The target is MutT from Spirochaetota, annotated as a DNA mismatch repair protein; the sequence used here may represent a single domain of it.

Target sequence: MFSGEILYFHTVVPFSEIPDEQIQYSVVAARHQQQWVCVRLKSLSTWCFPGGRREEGETIEENARRELFEETGALEYSLTPLGLYGVDHRQPTPPHQHIRYTWGGFYAAEIHKFGSIPEEFEIAERRLFPEFPLHAARFPQIMPGMMEYLNKQSFPF

The site combined an acidic patch (E55 and the helical residues E67, E70 and E71, beside R66) with the loop carrying F121 and E122, the basic residues R53 and R138, and the stretch from L41 to S43. Nonpolar side chains such as F2, L7 and F139 lay along it too. The starting binder was a 64-residue miniprotein of three helices, which met the site mainly through its second and third helices and the loop between them.

Starting binder: SEEELLERIAELAEEVRRSPSEEKLEELAELIFEFRRLAGGIPRPEVEDAASEVKRERRKRRQR

Computed backbone of the complex, before any changes:
Amino acid sequence: MFSGEILYFHTVVPFSEIPDEQIQYSVVAARHQQQWVCVRLKSLSTWCFPGGRREEGETIEENARRELFEETGALEYSLTPLGLYGVDHRQPTPPHQHIRYTWGGFYAAEIHKFGSIPEEFEIAERRLFPEFPLHAARFPQIMPGMMEYLNKQSFPF
Amino acid sequence: SEEELLERIAELAEEVRRSPSEEKLEELAELIFEFRRLAGGIPRPEVEDAASEVKRERRKRRQR
């Protein structure tokens, strides 16, 4: 029997605090017309921000830009680095030791224009929410802390 | 069945890395879809790595 890992929000730190090679994914807190731009995977009924794993040869900013396009169809947007968001991996099973943090690139975006979401990829739908749908979040133990962080920020959007 | 899907995903992802084909990519994508549907969206490294591989291969093929 395999047990899925529940992921928790930890904190946000400057880009300089974590070696670049440890930063293996990104997330984009994207807005359009004062609403959050959320995405839903084809197989799921839950929502998350655009984002995903870094590919070989990409900078973390290139990763964020690629995922934003691939998952939302964003064509014109501004992108603002927020730092690195930490995820606390509270895994109960080996082989993990006592320190369980991973770090992702964390960006804000204001999207001005959308195109089509590429159908050959994983996203079924982008949708706009006045408030992030915490009741239907893909990462329910990350999003409350992340939204608390975002709500304290003065975005230039 | 989740464990069976994980094992099959890992095997097919390795086959795709060695010798990609559209048939293998479609099968791998279907297995990933079914795993996520059953597992409720909690990420597993094996599955997320495989999904990245499918995306990379589909990008290459679109450029050909």
């Amino acid at each position: 029997m395999f047990s899925g890992e529940i992921l928790y929000f930890h904190t946000v730190v400057p880009f300089s605090e974590i070696p670049d090679e440890q930063i293996q994914y990104s997330v984009v807190a994207a807005r359009h017309q004062q609403q959050w731009v959320c995405v839903r995977l084809k197989s799921l009924s839950t929502w998350c921000f655009p984002g995903g794993r870094r590919e070989e040869g990409e900078t973390i900013e290139e990763n964020a830009r690629r995922e934003l396009f691939e998952e939302t169809g964003a064509l014109e947007y501004s992108l603002t680095p927020l730092g690195l968001y930490g995820v606390d991996h509270r895994q109960p099973t080996p082989p993990h030791q006592h320190i369980r943090y991973t770090w992702g690139g964390f960006y804000a975006a204001e999207i001005h224009k959308f195109g089509s979401i590429p159908e050959e990829f994983e996203i079924a739908e982008r949708r706009l929410f006045p408030e992030f749908p915490l009741h239907a979040a893909r990462f329910p133990q990350i999003m409350p802390g992340m939204m608390e962080y975002l709500n304290k920020q003065s975005f230039p959007f | 069945s989740e464990e069976e899907l994980l094992e099959r995903i890992a095997e097919l992802a390795e086959e795709v890395r060695r010798s990609p084909s559209e048939e293998k990519l479609e099968e791998l994508a279907e297995l990933i879809f079914e795993f996520r549907r059953l597992a409720g969206g909690i990420p597993r490294p094996e599955v997320e790595d495989a999904a990245s591989e499918v995306k990379r291969e589909r990008r290459k093929r679109r450029q050909r």

All structures and binding outcomes here are predictions drawn from modelled interfaces, and none was measured. Each trial mutated the binder and was compared with the best design so far.

Trial 1 made F33E in the second helix, and computed binding stayed about level. The phenylalanine had rested against target K42 and S43, while the glutamate kept only S43. Elsewhere, binder E48 came against target R53 and binder R56 formed a salt bridge with target E55, which may have offset the loss. The starting design was retained.

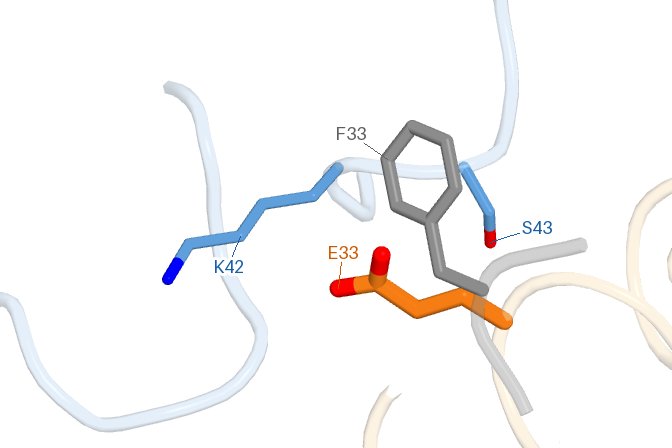
F33E beside target K42 and S43, with the old side chain gray, the new one orange and target residues blue. Throughout, dashed lines are the polar contacts of just the one model drawn; only those that persist from model to model count as bonds in the text.

In trial 2, K55R in the third helix improved the modelled interface. The lysine had formed salt bridges with target E67 and E70. Arginine kept these and extended the network to E71, E119 and E122, probably because its broad guanidinium group can engage several carboxylates at once. Binder A29 and I32 also settled against target F121, although binder R58 lost a hydrogen bond to the target backbone at E120. K55R was carried forward.

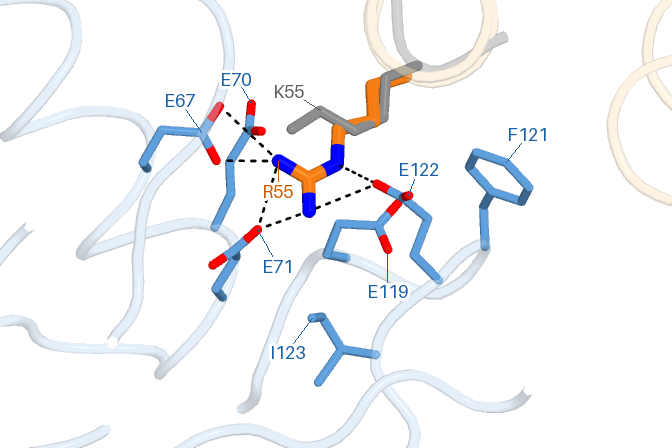
K55R among target E67, E70, E71, E119, F121, E122 and I123.

Trial 3 combined R44L+E48V+R59K, and computed binding fell sharply. The model could no longer place the binder reliably. Binder R44 had only grazed the target, but E48 had paired with target R138, and R59 with target E55 and E70. Valine cannot form a salt bridge, and lysine offers less reach than arginine, yet the loss could not be assigned to any one mutation. All three were dropped.

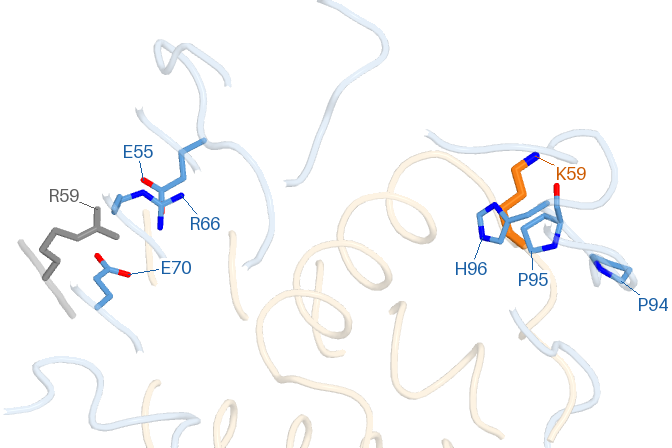
R59K, overlaid on the earlier pose, with target E55, R66, E70, P94, P95 and H96.

With R59F alone, in trial 4, the modelled interface deteriorated severely. No dependable pose emerged, and the mutation was discarded. An aromatic ring cannot replace the arginine's salt bridges to target E55 and E70, so this third-helix position appeared to need its positive charge, even with target R66 nearby.

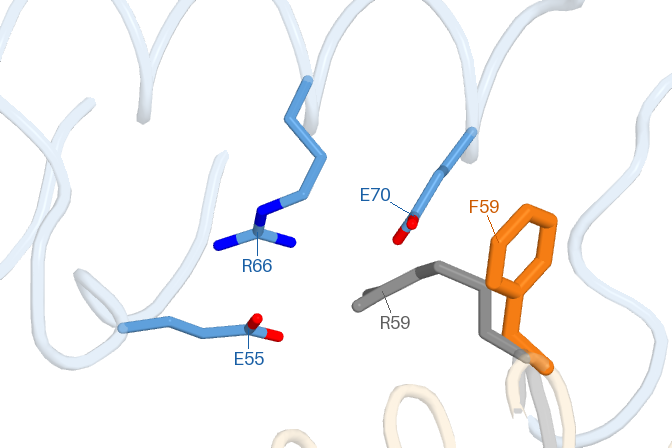
R59F, overlaid on the earlier pose, with target E55, R66 and E70.

Trial 5 tested E48K, and computed binding went far down. The binder's placement became uncertain. Its glutamate, in the third helix, had lain against target R53 and formed a salt bridge with target R138. Reversing the charge would set a lysine against both arginines, which likely outweighed any relief from removing an acid near target E122. E48 was kept.

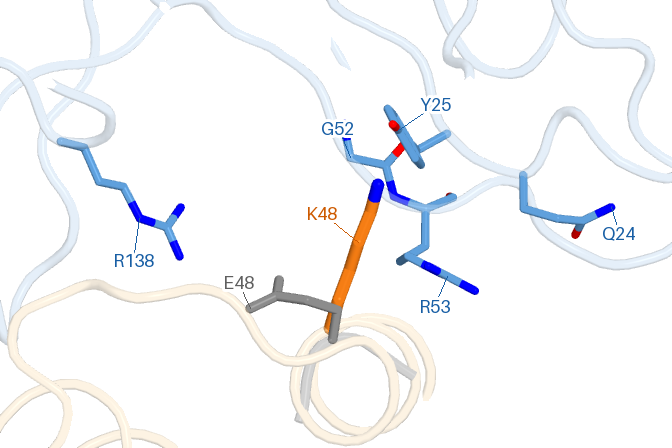
E48K, overlaid on the earlier pose, with target Q24, Y25, G52, R53 and R138.

G41W+E48D+R59D, in trial 6, brought a steep drop in computed binding. The variant had no well-defined pose and was set aside. Binder G41 had made a backbone hydrogen bond to target R138, and tryptophan could have crowded or reshaped that loop. Aspartate at 48 shortened the reach toward the same arginine, while aspartate at 59 would face the acidic target E55 and E70. Any of these could have contributed.

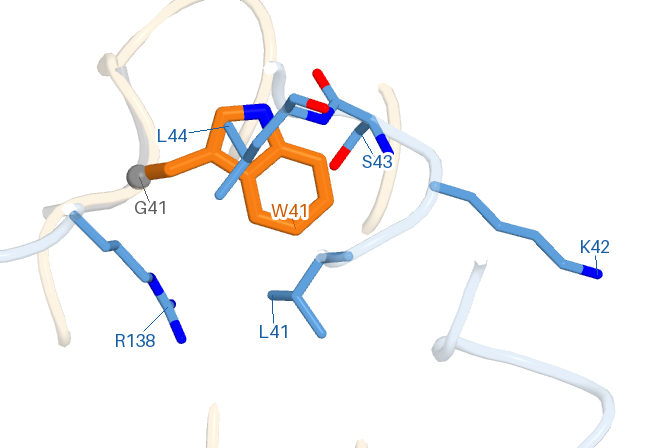
G41W, overlaid on the earlier pose, with target L41, K42, S43, L44 and R138.

Trial 7 introduced P43A in the binder's loop, and the modelled interface deteriorated greatly. Proline had nestled against target L7 and F139; with alanine, the model found no convincing arrangement. The mutation removed nonpolar surface and loosened the backbone, so either packing or loop shape may have suffered. The proline stayed.

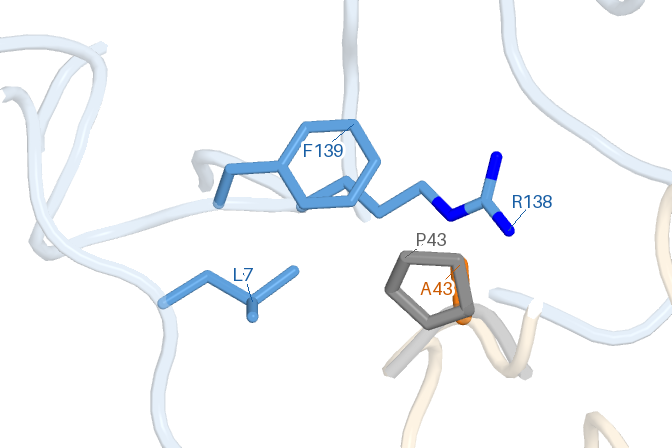
P43A, overlaid on the earlier pose, with target L7, R138 and F139.

In trial 8, R37Q+E46Q+R55A sent computed binding sharply down. The pose was again unresolved. Binder R37 and E46 had merely brushed target S43 and H96, respectively, whereas R55 had been at the centre of the salt bridges to the acidic patch. Losing that arginine was the likeliest cause, although this combination did not isolate it. None of the mutations was kept.

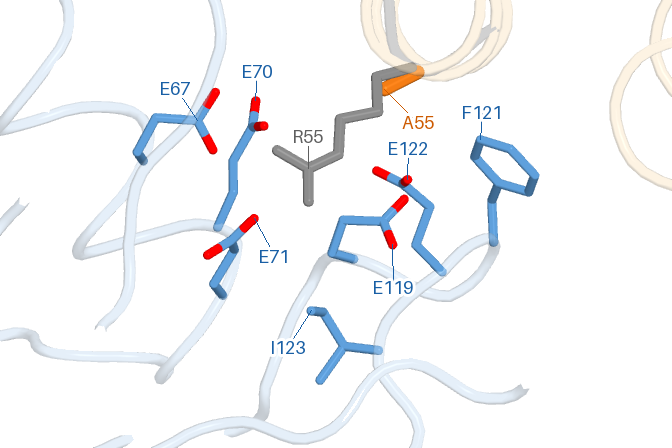
R55A, overlaid on the earlier pose, with target E67, E70, E71, E119, F121, E122 and I123.

Trial 9 made D49S in the third helix, and the modelled interface deteriorated badly. The aspartate had formed a salt bridge with target R53, and the serine variant could not be positioned with any certainty. Serine is polar but shorter and uncharged, which suggested that a hydroxyl was a poor substitute for a carboxylate here. D49 remained.

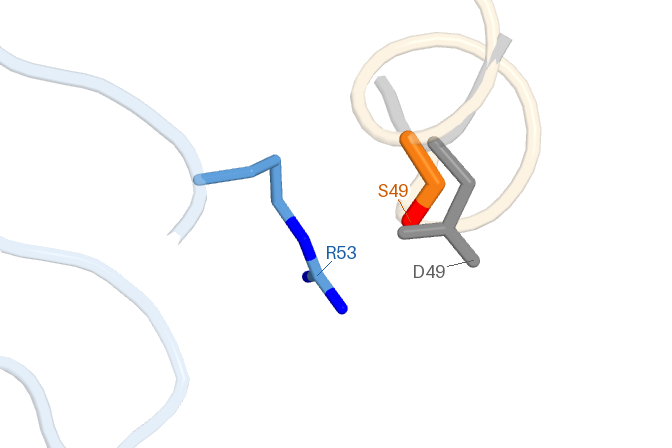
D49S, overlaid on the earlier pose, with target R53.

Computed binding went up with R44F in trial 10. This loop arginine had only skimmed target T93 and P94, whereas the phenylalanine lay against target S3 and G4, where small residues plausibly left room for a flat ring. Binder L6 gained contact with target F2, and binder F33 gained contact with target F121 and a backbone hydrogen bond to S43. Some contacts were lost, including the hydrogen bond from binder G41 to target R138, so the gain may have reflected a wider resettling. R44F joined K55R in the best design so far.

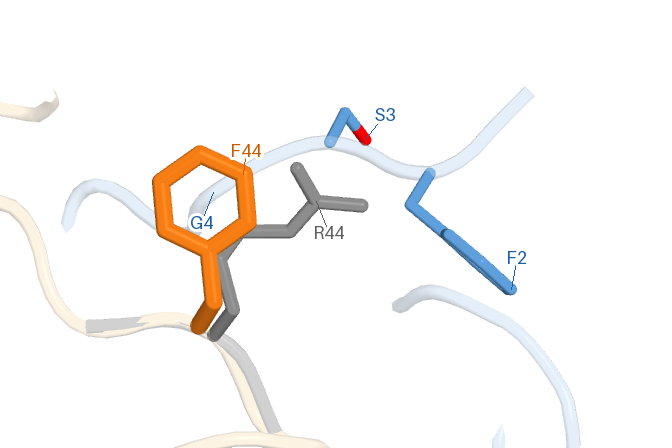
R44F with target S3, G4 and F2, the old binder superimposed on the new pose.

Trial 11 tried A51F in the third helix, and computed binding dropped substantially. Alanine had already touched target F121, and phenylalanine reached both F121 and E122. However, binder R55 lost its packing against target E71, F121 and E122, while gaining a salt bridge to E119. The ring seemed to have crowded the arginine out of its snug fit, and alanine was retained.

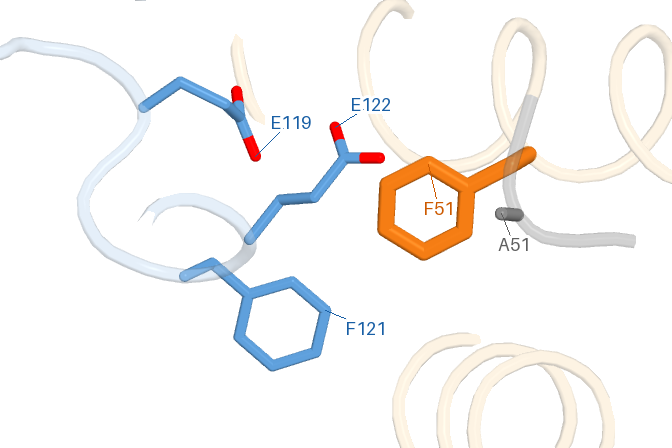
A51F beside target E119, F121 and E122.

The modelled interface deteriorated heavily in trial 12, with L6K+E46K+R56A. The binder adopted a different pose. Its L6, in the first helix, and E46, in the third, had both leaned on target F2, which the lysines scarcely reached. Alanine at 56 gave up a faint contact with target E55. Poorer cover for F2 may have mattered, but the individual effects could not be separated, and the set was dropped.

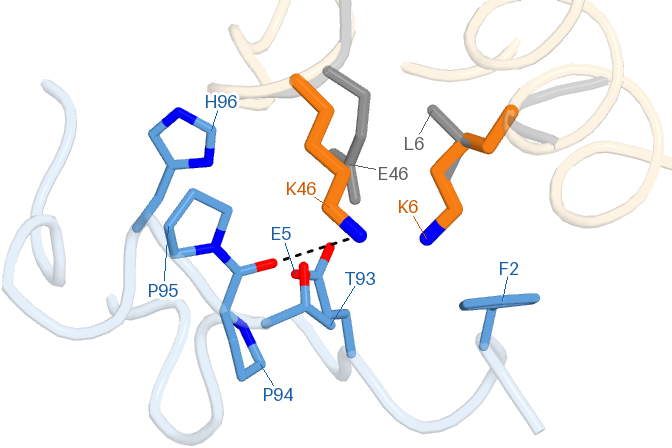
E46K and L6K with target F2, E5, T93, P94, P95 and H96, the old binder superimposed on the new pose.

Trial 13 made E48F, and computed binding again went far down. The salt bridge to target R138 was no longer possible, and no trustworthy pose was found. Since a neutral ring fared poorly just as lysine had, the shared problem was probably loss of the carboxylate. The glutamate stayed in place.

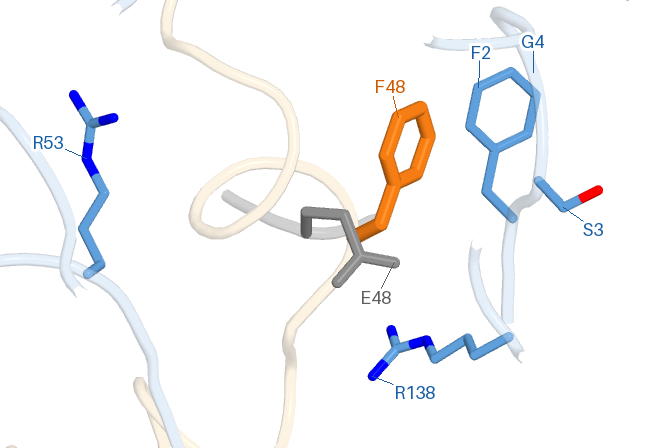
E48F with target F2, S3, G4, R53 and R138.

In trial 14, F33I+I42Y+R56K improved the modelled interface. Isoleucine at 33 preserved the contacts with target K42 and F121 and the backbone hydrogen bond to S43. Tyrosine at 42 lay against target L7 instead of G4, and lysine at 56 sat more closely against target E55. Binder R36 regained target L41, while R37 and G41 made backbone hydrogen bonds with target S43 and R138, respectively. In exchange, binder P43 and F44 lost contacts along target S3 to E5. All three mutations were carried forward, with no single one shown to be responsible.

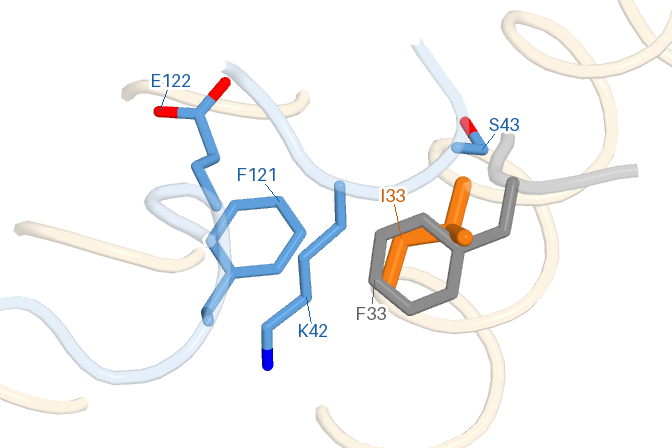
F33I beside target K42, S43, F121 and E122.

P45E, in trial 15, lowered computed binding by a wide margin. The model gave no reliable placement, and the mutation was discarded. Proline had made only slight contact with target R53, so the contacts did not explain the loss. Its position at the start of the third helix suggested a role in holding the binder's shape.

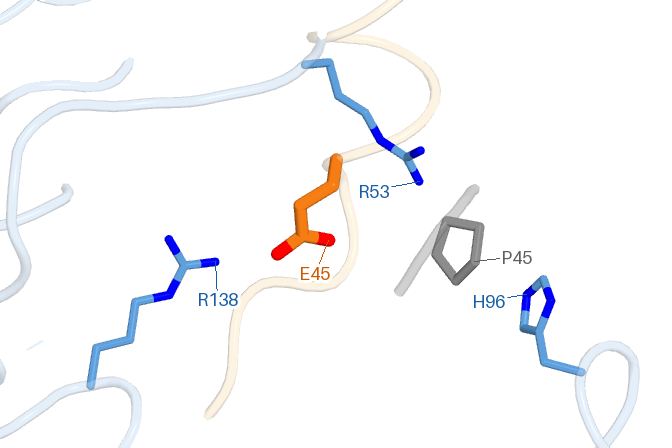
P45E, overlaid on the earlier pose, with target R53, H96 and R138.

Trial 16 made the reversion Y42I, and the modelled interface was essentially unchanged in quality. Isoleucine touched target G4 and I6 in place of L7, and binder P43 and F44 recovered their contacts along target S3 to E5, while binder E48 lost its contact with target R53. The loop apparently had two comparable fits, implying that the gain in trial 14 owed more to F33I, R56K or both. Y42 was retained.

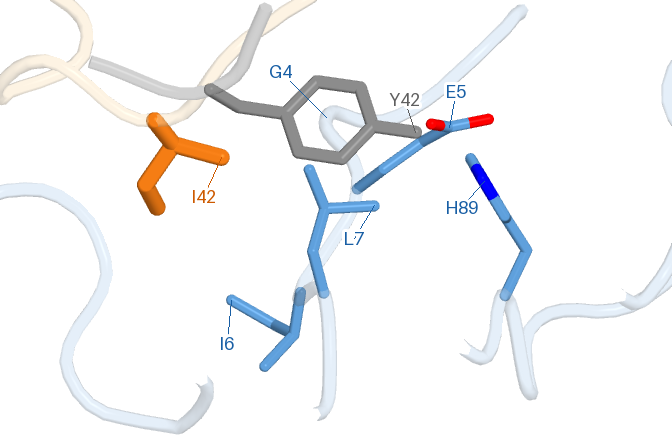
Y42I with target G4, E5, I6, L7 and H89.

The best design overall came from trial 14 and carried F33I+I42Y+R44F+K55R+R56K. Its computed binding was far above that of the start, and its interface was predicted with confidence.

Final binder: SEEELLERIAELAEEVRRSPSEEKLEELAELIIEFRRLAGGYPFPEVEDAASEVRKERRKRRQR

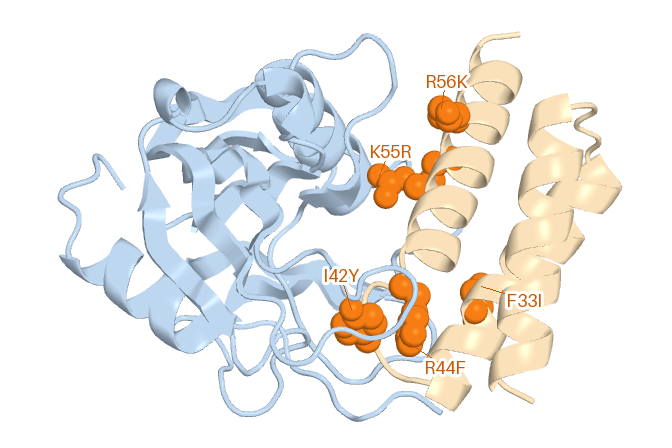
The whole final complex, with the target pale blue, the binder pale orange and side chains that differ from the start as orange spheres.

Taken together, the predictions favored a binder whose third helix matched the target's charges. That meant arginine at binder 55 for target E67, E70, E71 and E122, arginine at 59 for target E55 and E70, glutamate at 48 for target R138, and aspartate at 49 for target R53. Around target F121, the favored design placed the nonpolar binder residues A29, I32, I33, A51 and V54, with position 51 kept small. In the binder's loop, the predictions favored proline at 43 against target L7 and F139, and phenylalanine at 44 near target F2. Position 42 accepted isoleucine or tyrosine, and position 33 also tolerated glutamate in the starting design.

The changes to avoid, by these predictions, were removing the charge at binder 48, 49 or 59, adding bulk at 51, and replacing the prolines at 43 or 45. Losing G41, L6 or the positive charge at 55 also looked risky, though those changes were tested only in combination.